Scientist: How does a nanobody grip a surface where long, positively charged side chains sit among leucines and exposed backbone? That is the problem posed by this putative secreted protein from Donghicola.

The target sequence is: MRISSLLYPCLIGLLLGTPAHADEGVVEATKTTRKGMGWRVEVTVRHPDSGWDHYINYWIVETHAGDEIARRKLLHPHVNEQPFTRSLTSLTVPDGVHKVYIRLHCKRDGLSKTRYMVKLKK

The starting nanobody, numbered sequentially along its chain, is: QVQLQESGGGLVQAGGSLRLSCAAAGRISDIDEVGWFRQAPGKEREFVGTMEWSSGRTYYADSVKGRFIISRDNAKNTVYLQMNSLKPEDTAVYYCAANGLGPSSGNNYGYWGQGTQVTVSS

Folding the sequences together gives this model.
């Protein structure tokens, strides 16, 4: 009759699964500095890099619409240097763009679904 | 494009020193980071150390901290790896690599030298 006892048994598993998503990594900090006609962009990444088969091998900069406008290739696994910070020395953005978005790419797991918004002030 | 060439490898007694050079040619303004890597027979390639080009900031693997020093000579566009207190475990082919950065529209820069052999005899 009145049934309010239906539960979502799958939801418990999903809530606990979030750390195992894994290996997308996390952008822990960003810093931007105006640099001539463009921007220096520093990105601090945490990821459980474990070797050449499993590491963040680049991060990208996208517009809001998802267009990739820059990429920072990472030369090697950072197994013991976590978190780590790397930069694009000069990012050029389309006119009128005040925000860009970082996505991490793991060699094993692909491009992160999470995007990290970066405001371009000044 | 960037071209990299290592030199300075050779045979050295344990406890000795050796300096490797990595000469860079081509579009040097496109370099953001230069690193040193090594590969011993039967092992994965290992990170040794890296230098951010514009800042000179360096990072080292724990296995070489305090023994190896990365430096550069801006007039010669050359990065050095000074290797001190060498151990038989340091025996490997040593590579320099550079991460060339610009807009990532269709380009993913990664430049590697051909390698130079270092052999540390006990």
């Amino acid at each position: 009759m009145r049934i309010s006892s239906l539960l979502y048994p799958c939801l418990i598993g999903l809530l606990l699964g979030t750390p195992a998503h894994a290996d997308e990594g996390v952008v822990e900090a960003t810093k931007t500095t105006r640099k001539g006609m463009g921007w220096r962009v520093e990105v601090t990444v945490r990821h459980p890099d474990s070797g050449w088969d499993h590491y963040i091998n680049y991060w990208i900069v996208e517009t809001h619409a998802g267009d990739e406008i820059a990429r920072r290739k990472l030369l090697h696994p950072h197994v013991n240097e976590q978190p780590f910070t790397r930069s694009l020395t000069s990012l050029t953005v389309p006119d009128g763009v005040h925000k860009v978005y970082i996505r991490l790419h793991c060699k094993r797991d692909g491009l992160s679904k999470t995007r990290y918004m970066v405001k371009l002030k000044k | 494009q960037v071209q990299l060439q290592e030199s300075g490898g050779g045979l050295v007694q344990a406890g000795g020193s050796l300096r490797l050079s990595c000469a860079a040619a081509g579009r040097i303004s496109d370099i953001d980071e230069v690193g040193w890597f090594r590969q011993a027979p039967g092992k994965e390639r290992e990170f040794v150390g890296t230098m951010e080009w514009s800042s000179g900031r360096t990072y080292y693997a724990d296995s070489v901290k305090g023994r190896f020093i990365i430096s550069r000579d801006n007039a010669k566009n050359t990065v050095y790896l000074q290797m001190n207190s060498l151990k038989p475990e340091d025996t490997a082919v040593y590579y320099c690599a550079a991460n060339g950065l610009g807009p990532s529209s269709g380009n993913n820069y990664g430049y590697w030298g051909q390698g130079t052999q270092v052999t540390v005899s006990s």

Colleague: All structures and effects here come from comparing computer predictions, and none is measured. At the start, the binder's D32 and E33 form salt bridges with target R72, and E33 also with R86. Framework residues F37, R45 and F47 cover target W52, L75 and H76.

Scientist: What does the mutation D32T do in CDR1?

Colleague: Predicted affinity is essentially unchanged, so the starting design stays. Threonine gives up the salt bridge and only grazes target R72, S87 and T89, suggesting that this charge pair is dispensable here.

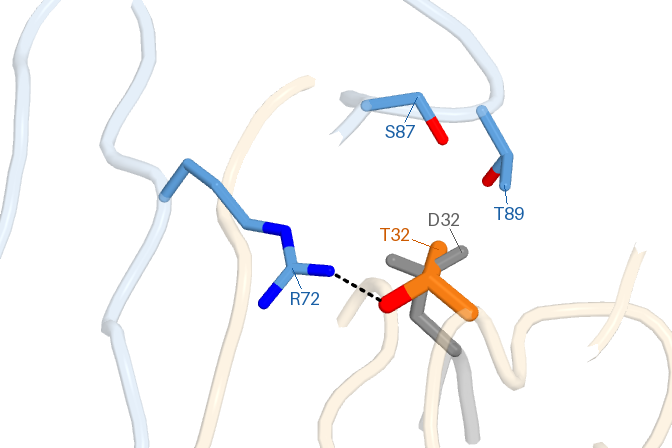
D32T beside target R72, S87 and T89, with the old side chain gray, the new one orange and target residues blue. These views use one predicted model apiece and draw its polar contacts as dashes; the text follows the consensus of the predictions, so the two can differ.

Scientist: And N108D, in CDR3?

Colleague: Predicted affinity is higher, making this the current lead. Asparagine hardly reached target R71 and K73, whereas aspartate pairs with R71 and rests against Y58. The pose also shifts, and binder E52 replaces D32 as a partner of target R72, so the gain may extend beyond one charge pair.

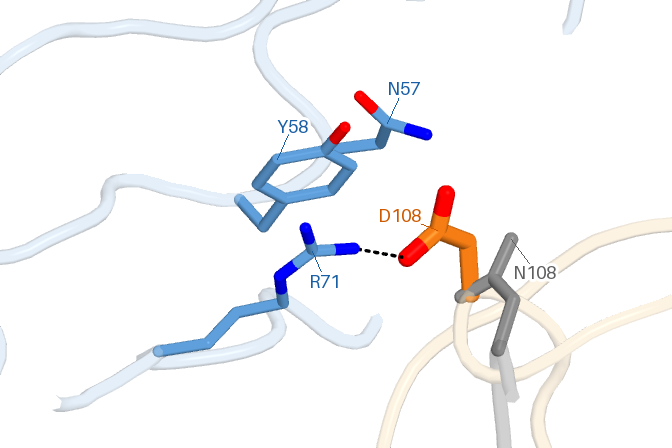
N108D near target N57, Y58 and R71, with the old binder overlaid on the new pose.

Scientist: What about N99M+G106D+D108G, all in CDR3?

Colleague: Predicted affinity is far lower, and the lead stands. No reliable pose emerges. Glycine cannot keep the salt bridge to target R71, but the other mutations, at positions that had little contact, could share the blame.

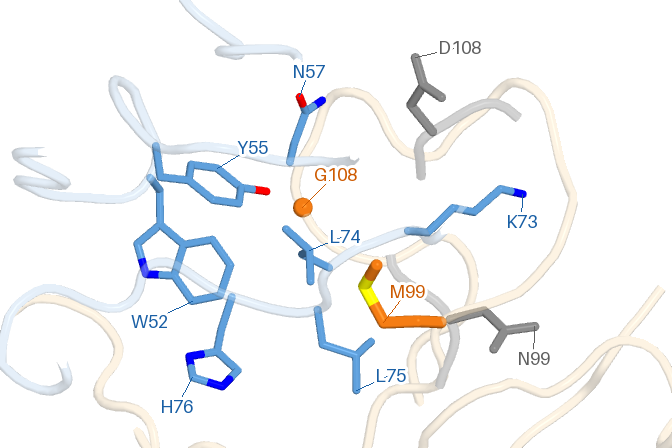
N99M and D108G overlaid on the earlier pose, near target W52, Y55, N57 and K73 to H76.

Scientist: How does E52W+D108N fare, combining CDR2 and CDR3?

Colleague: It is rejected, with much lower predicted affinity. The binding mode becomes uncertain. Both mutations remove an acid that paired with a target arginine, R72 for E52 and R71 for D108, and this round cannot separate them.

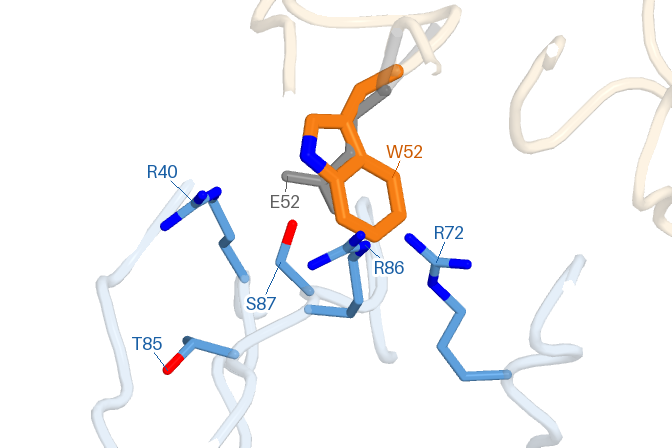
E52W overlaid on the earlier pose, near target R40, R72 and T85 to S87.

Scientist: What comes of L101W in CDR3?

Colleague: It becomes the current lead, with higher predicted affinity. Leucine lightly touched target Y55, L74 and L75, and tryptophan only brushes R71, so the contacts don't explain the gain.

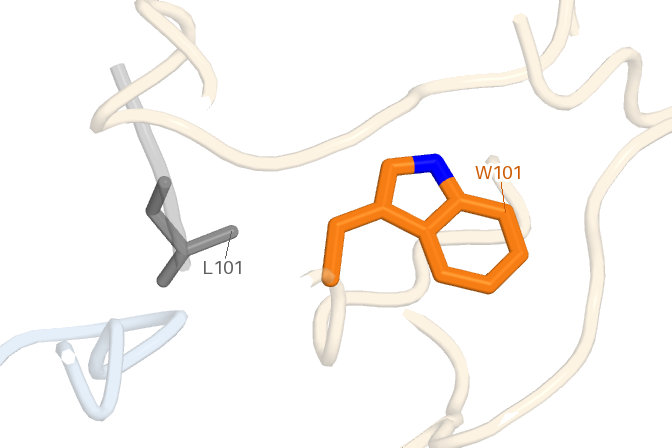
L101W with the old binder overlaid on the new pose, and no target residue near enough to draw.

Scientist: And E52W by itself?

Colleague: Predicted affinity is far lower, so E52 stays. The glutamate bridged to target R72, lay against R86 and hydrogen-bonded to S87, including its backbone. With tryptophan there is no dependable pose, suggesting that this lead relies on that polar network.

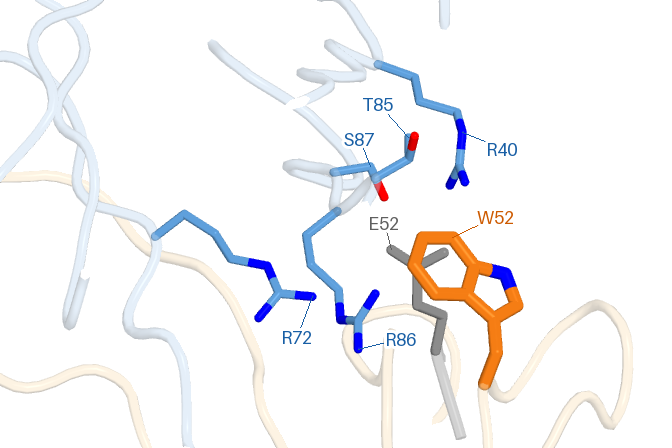
E52W near target R40, R72 and T85 to S87.

Scientist: Next is Y59R+Y109H+G110I, across CDR2 and CDR3.

Colleague: The trio has higher predicted affinity and is carried forward. Arginine turns tyrosine's packing on target E81 into a salt bridge, though it sits near the like-charged R86. Isoleucine lies against target K73 and L75, which glycine scarcely reached, while histidine makes little contact. None can be credited alone. Meanwhile, binder E52 loses its bridge to target R72.

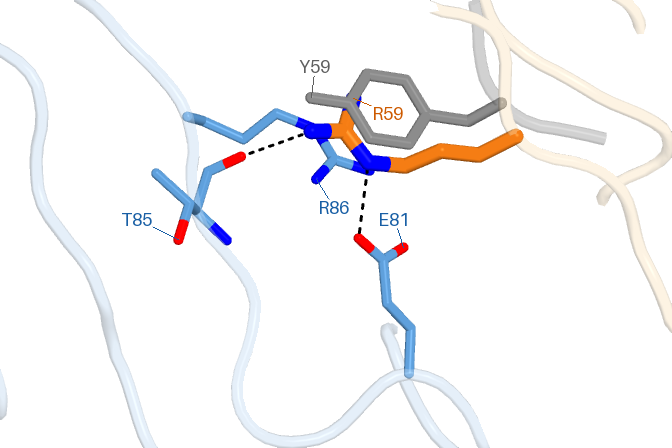
Y59R beside target E81, T85 and R86.

Scientist: What happens with R59Y+N99E+D108G?

Colleague: The lead holds, since predicted affinity is much lower. The pose moves, the salt bridge to target E81 goes, and binder D32 loses its hold on target L88 and T89. E99 does pair with target R72, and G108 bonds to R71's backbone, but these evidently fail to compensate.

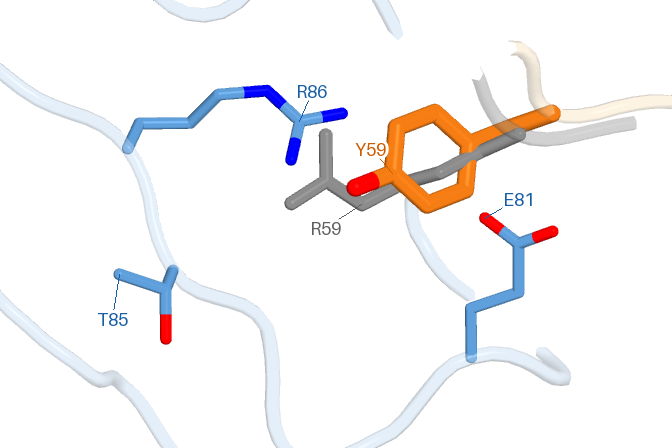
R59Y near target E81, T85 and R86.

Scientist: And D108N alone?

Colleague: Predicted affinity is higher, and this is now the current lead. The aspartate had already lost its salt bridge to target R71. Asparagine keeps the packing there and adds a hydrogen bond to target K73's backbone. Its amide can donate hydrogen bonds, unlike a carboxylate, which may suit this pose better.

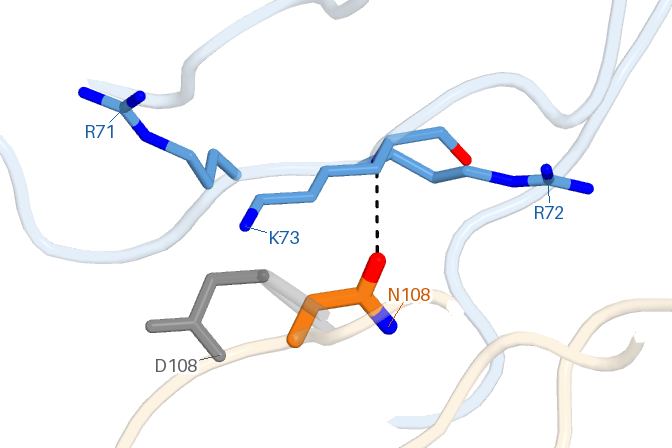
D108N beside target R71, R72 and K73.

Scientist: What does E52W+N107Y do?

Colleague: The pair takes the lead with higher predicted affinity. N107 only skimmed target R71, but tyrosine lies along I69, A70 and R71, hydrogen-bonding to E68 and A70's backbone. Binder W52 rests on target R86. By now E52 had only a bridge to target R40, which may be why its replacement is tolerated. The two contributions aren't separated.

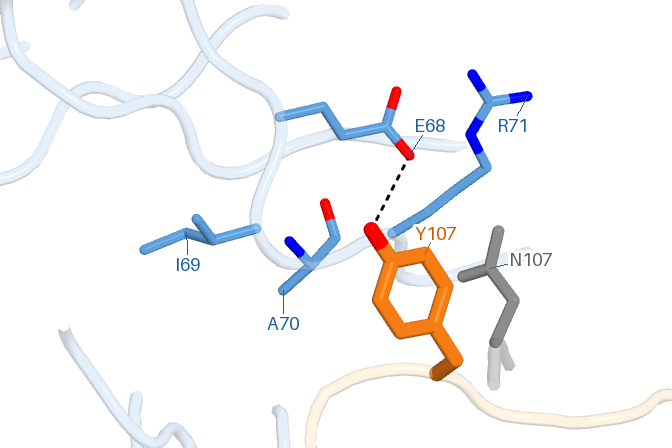
N107Y beside target E68, I69, A70 and R71.

Scientist: How about G106S in CDR3?

Colleague: There is no real change in predicted affinity, and glycine stays. It made backbone hydrogen bonds with target R71 and S90. Serine keeps the first and touches A70, while binder S105 picks up S90's backbone, apparently an even trade.

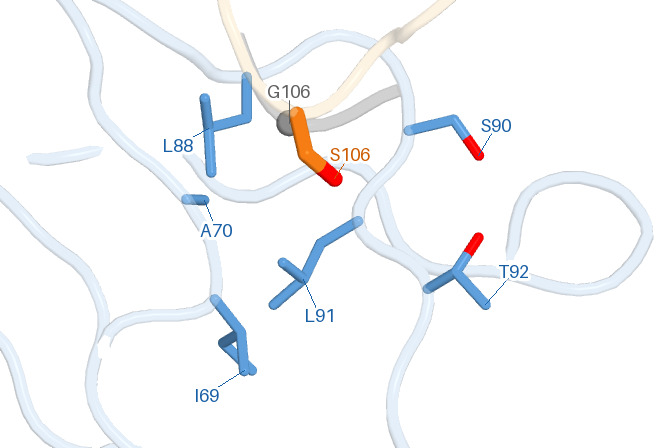
G106S near target I69, A70, L88 and S90 to T92.

Scientist: What follows from W52Y+Y107E+I110S?

Colleague: Predicted affinity is lower, so these are dropped. Binder Y52 still lies on target R86 and adds a hydrogen bond. But E107 loses all of tyrosine's contacts, and serine barely reaches target K73 and L75, where isoleucine fitted. Lost packing is a plausible cause.

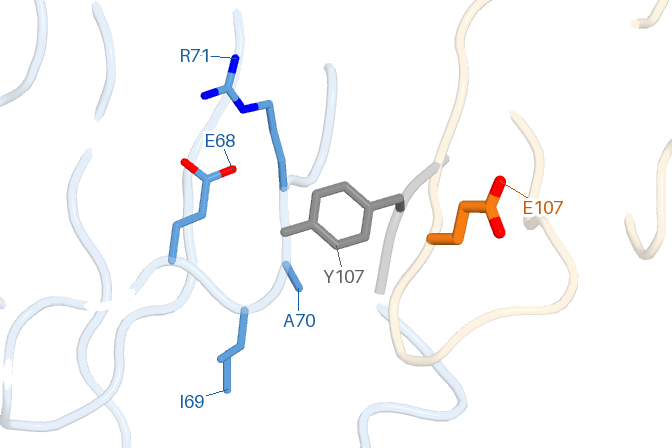
Y107E near target E68, I69, A70 and R71.

Scientist: And S105A+N108D+I110T, within CDR3?

Colleague: This set is discarded, as predicted affinity is far lower. Alanine loses serine's hydrogen bond to target T92, and threonine gives up most of the packing on K73 to L75. Aspartate gains a salt bridge to target R72 but forfeits the bond to K73's backbone. Any of these could contribute.

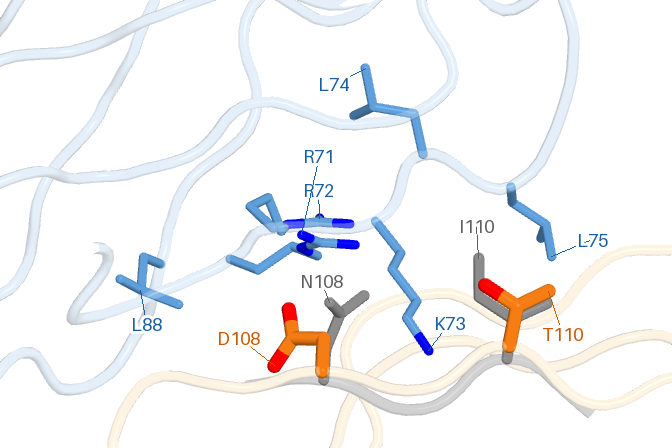
N108D and I110T near target R71 to L75 and L88.

Scientist: What about T50S in CDR2?

Colleague: Predicted affinity stays about level, as the lead keeps T50. Threonine only grazed target H76 and serine makes no lasting contact, so the methyl group seems to matter little.

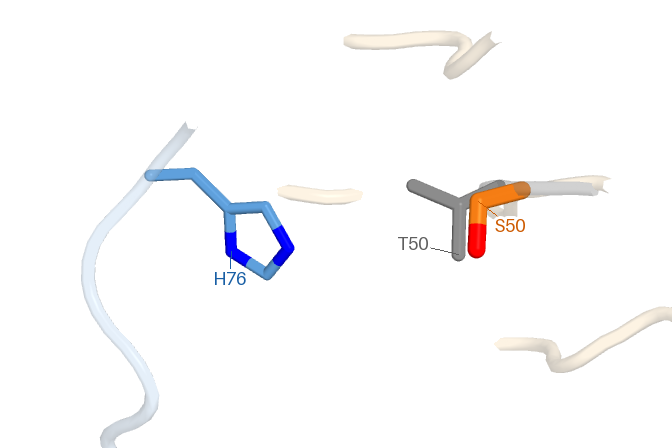
T50S near target H76.

Scientist: How does S105D+Y107W turn out?

Colleague: It gives lower predicted affinity and is not kept. Tryptophan still covers target I69 to R71 but lacks tyrosine's hydrogen bonds. Aspartate loses touch with target S90 and T92, and binder G106 loses its backbone pairing. Ring packing alone seems insufficient to hold this loop, though both mutations may matter.

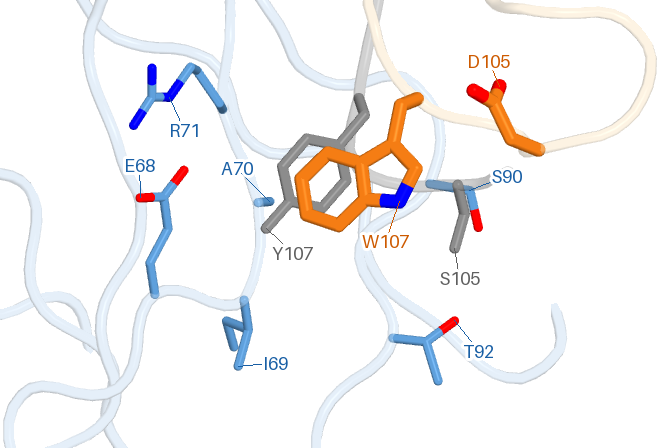
Y107W and S105D near target E68 to R71, S90 and T92.

Scientist: And R59Y on its own?

Colleague: Predicted affinity is about the same, and R59 remains. Tyrosine keeps the packing on target E81 without the salt bridge, so that charge pair seems optional. This hints that the other mutations mattered more in the earlier rounds involving position 59.

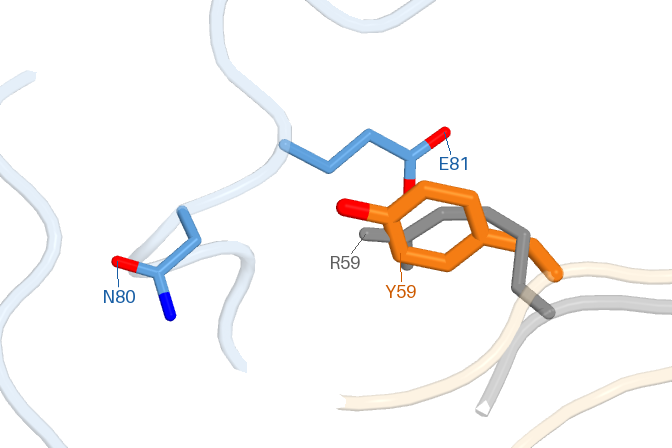
R59Y beside target N80 and E81.

Scientist: What does Y107G+N108D give?

Colleague: Much lower predicted affinity, leaving the lead in place. Glycine removes the ring along the target's I69 to R71, and binder G106 again loses its backbone bonds. Aspartate pairs with target R72, but the bridge apparently cannot offset these losses.

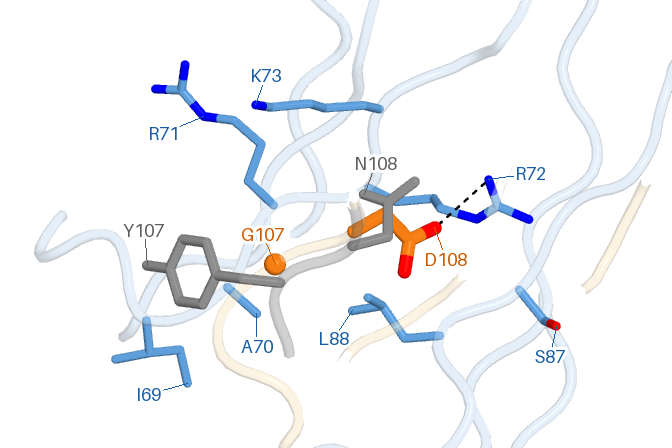
N108D and Y107G near target I69 to K73, S87 and L88.

Scientist: And Y107A+N108W?

Colleague: Here too predicted affinity is far lower, and the lead is retained. Alanine makes no stable contact. The new tryptophan lies on target R72 and L88, without asparagine's bond to K73's backbone, and binder W101 loses those same partners, perhaps crowded out.

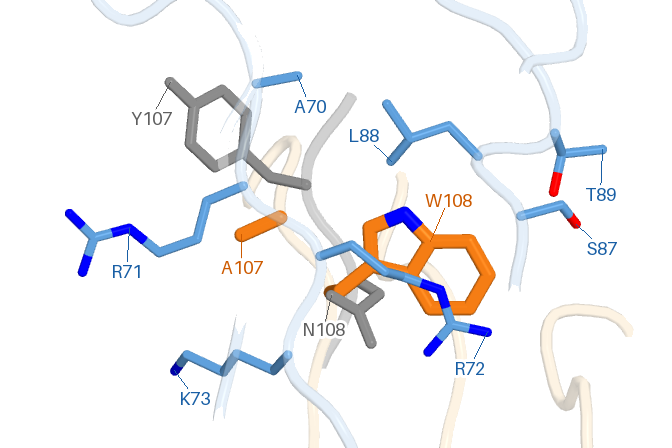
N108W and Y107A near target A70 to K73 and S87 to T89.

Scientist: Which design is best overall?

Colleague: The lead from round ten, carrying E52W+Y59R+L101W+N107Y+Y109H+G110I, with asparagine restored at 108. Its predicted affinity is far higher than the start's, and its modelled interface is confident.

Its sequence is: QVQLQESGGGLVQAGGSLRLSCAAAGRISDIDEVGWFRQAPGKEREFVGTMWWSSGRTRYADSVKGRFIISRDNAKNTVYLQMNSLKPEDTAVYYCAANGWGPSSGYNHIYWGQGTQVTVSS

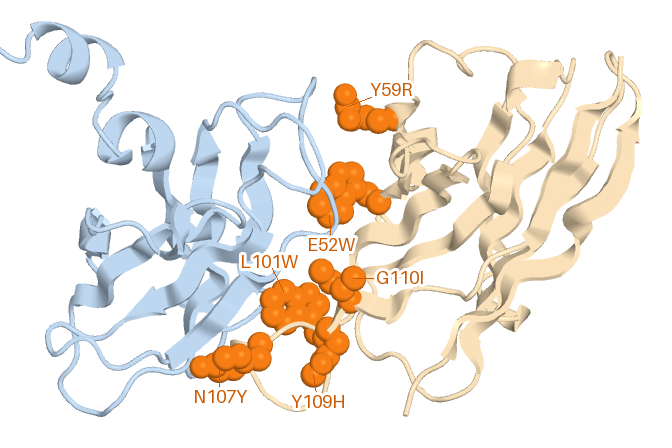
The final complex, with the target pale blue, the binder pale orange and side chains that differ from the start as orange spheres.

Scientist: So what does this target want from a binder?

Colleague: The predictions favor a CDR3 that follows the target strand from I69 to K73, combining packing with backbone hydrogen bonds. That means tyrosine at binder position 107, a neutral amide at 108, a hydrophobic side chain at 110 against target K73 to L75, and tryptophan at 101 over target R72, L88 and T89. Small residues suit 105 and 106, with serine at 105 reaching target T92.

Around this, the binder's framework covers target W52, L75 and H76, and its E33 and W52 meet target R86. Position 59 accepts arginine or tyrosine.

The predictions discourage replacing Y107 or shrinking I110, although those were only tested alongside other mutations. They also caution against adding acids merely because the target offers arginines. D108 and E52 are favored in an earlier pose, yet both give way to neutral residues once their original salt bridges are gone.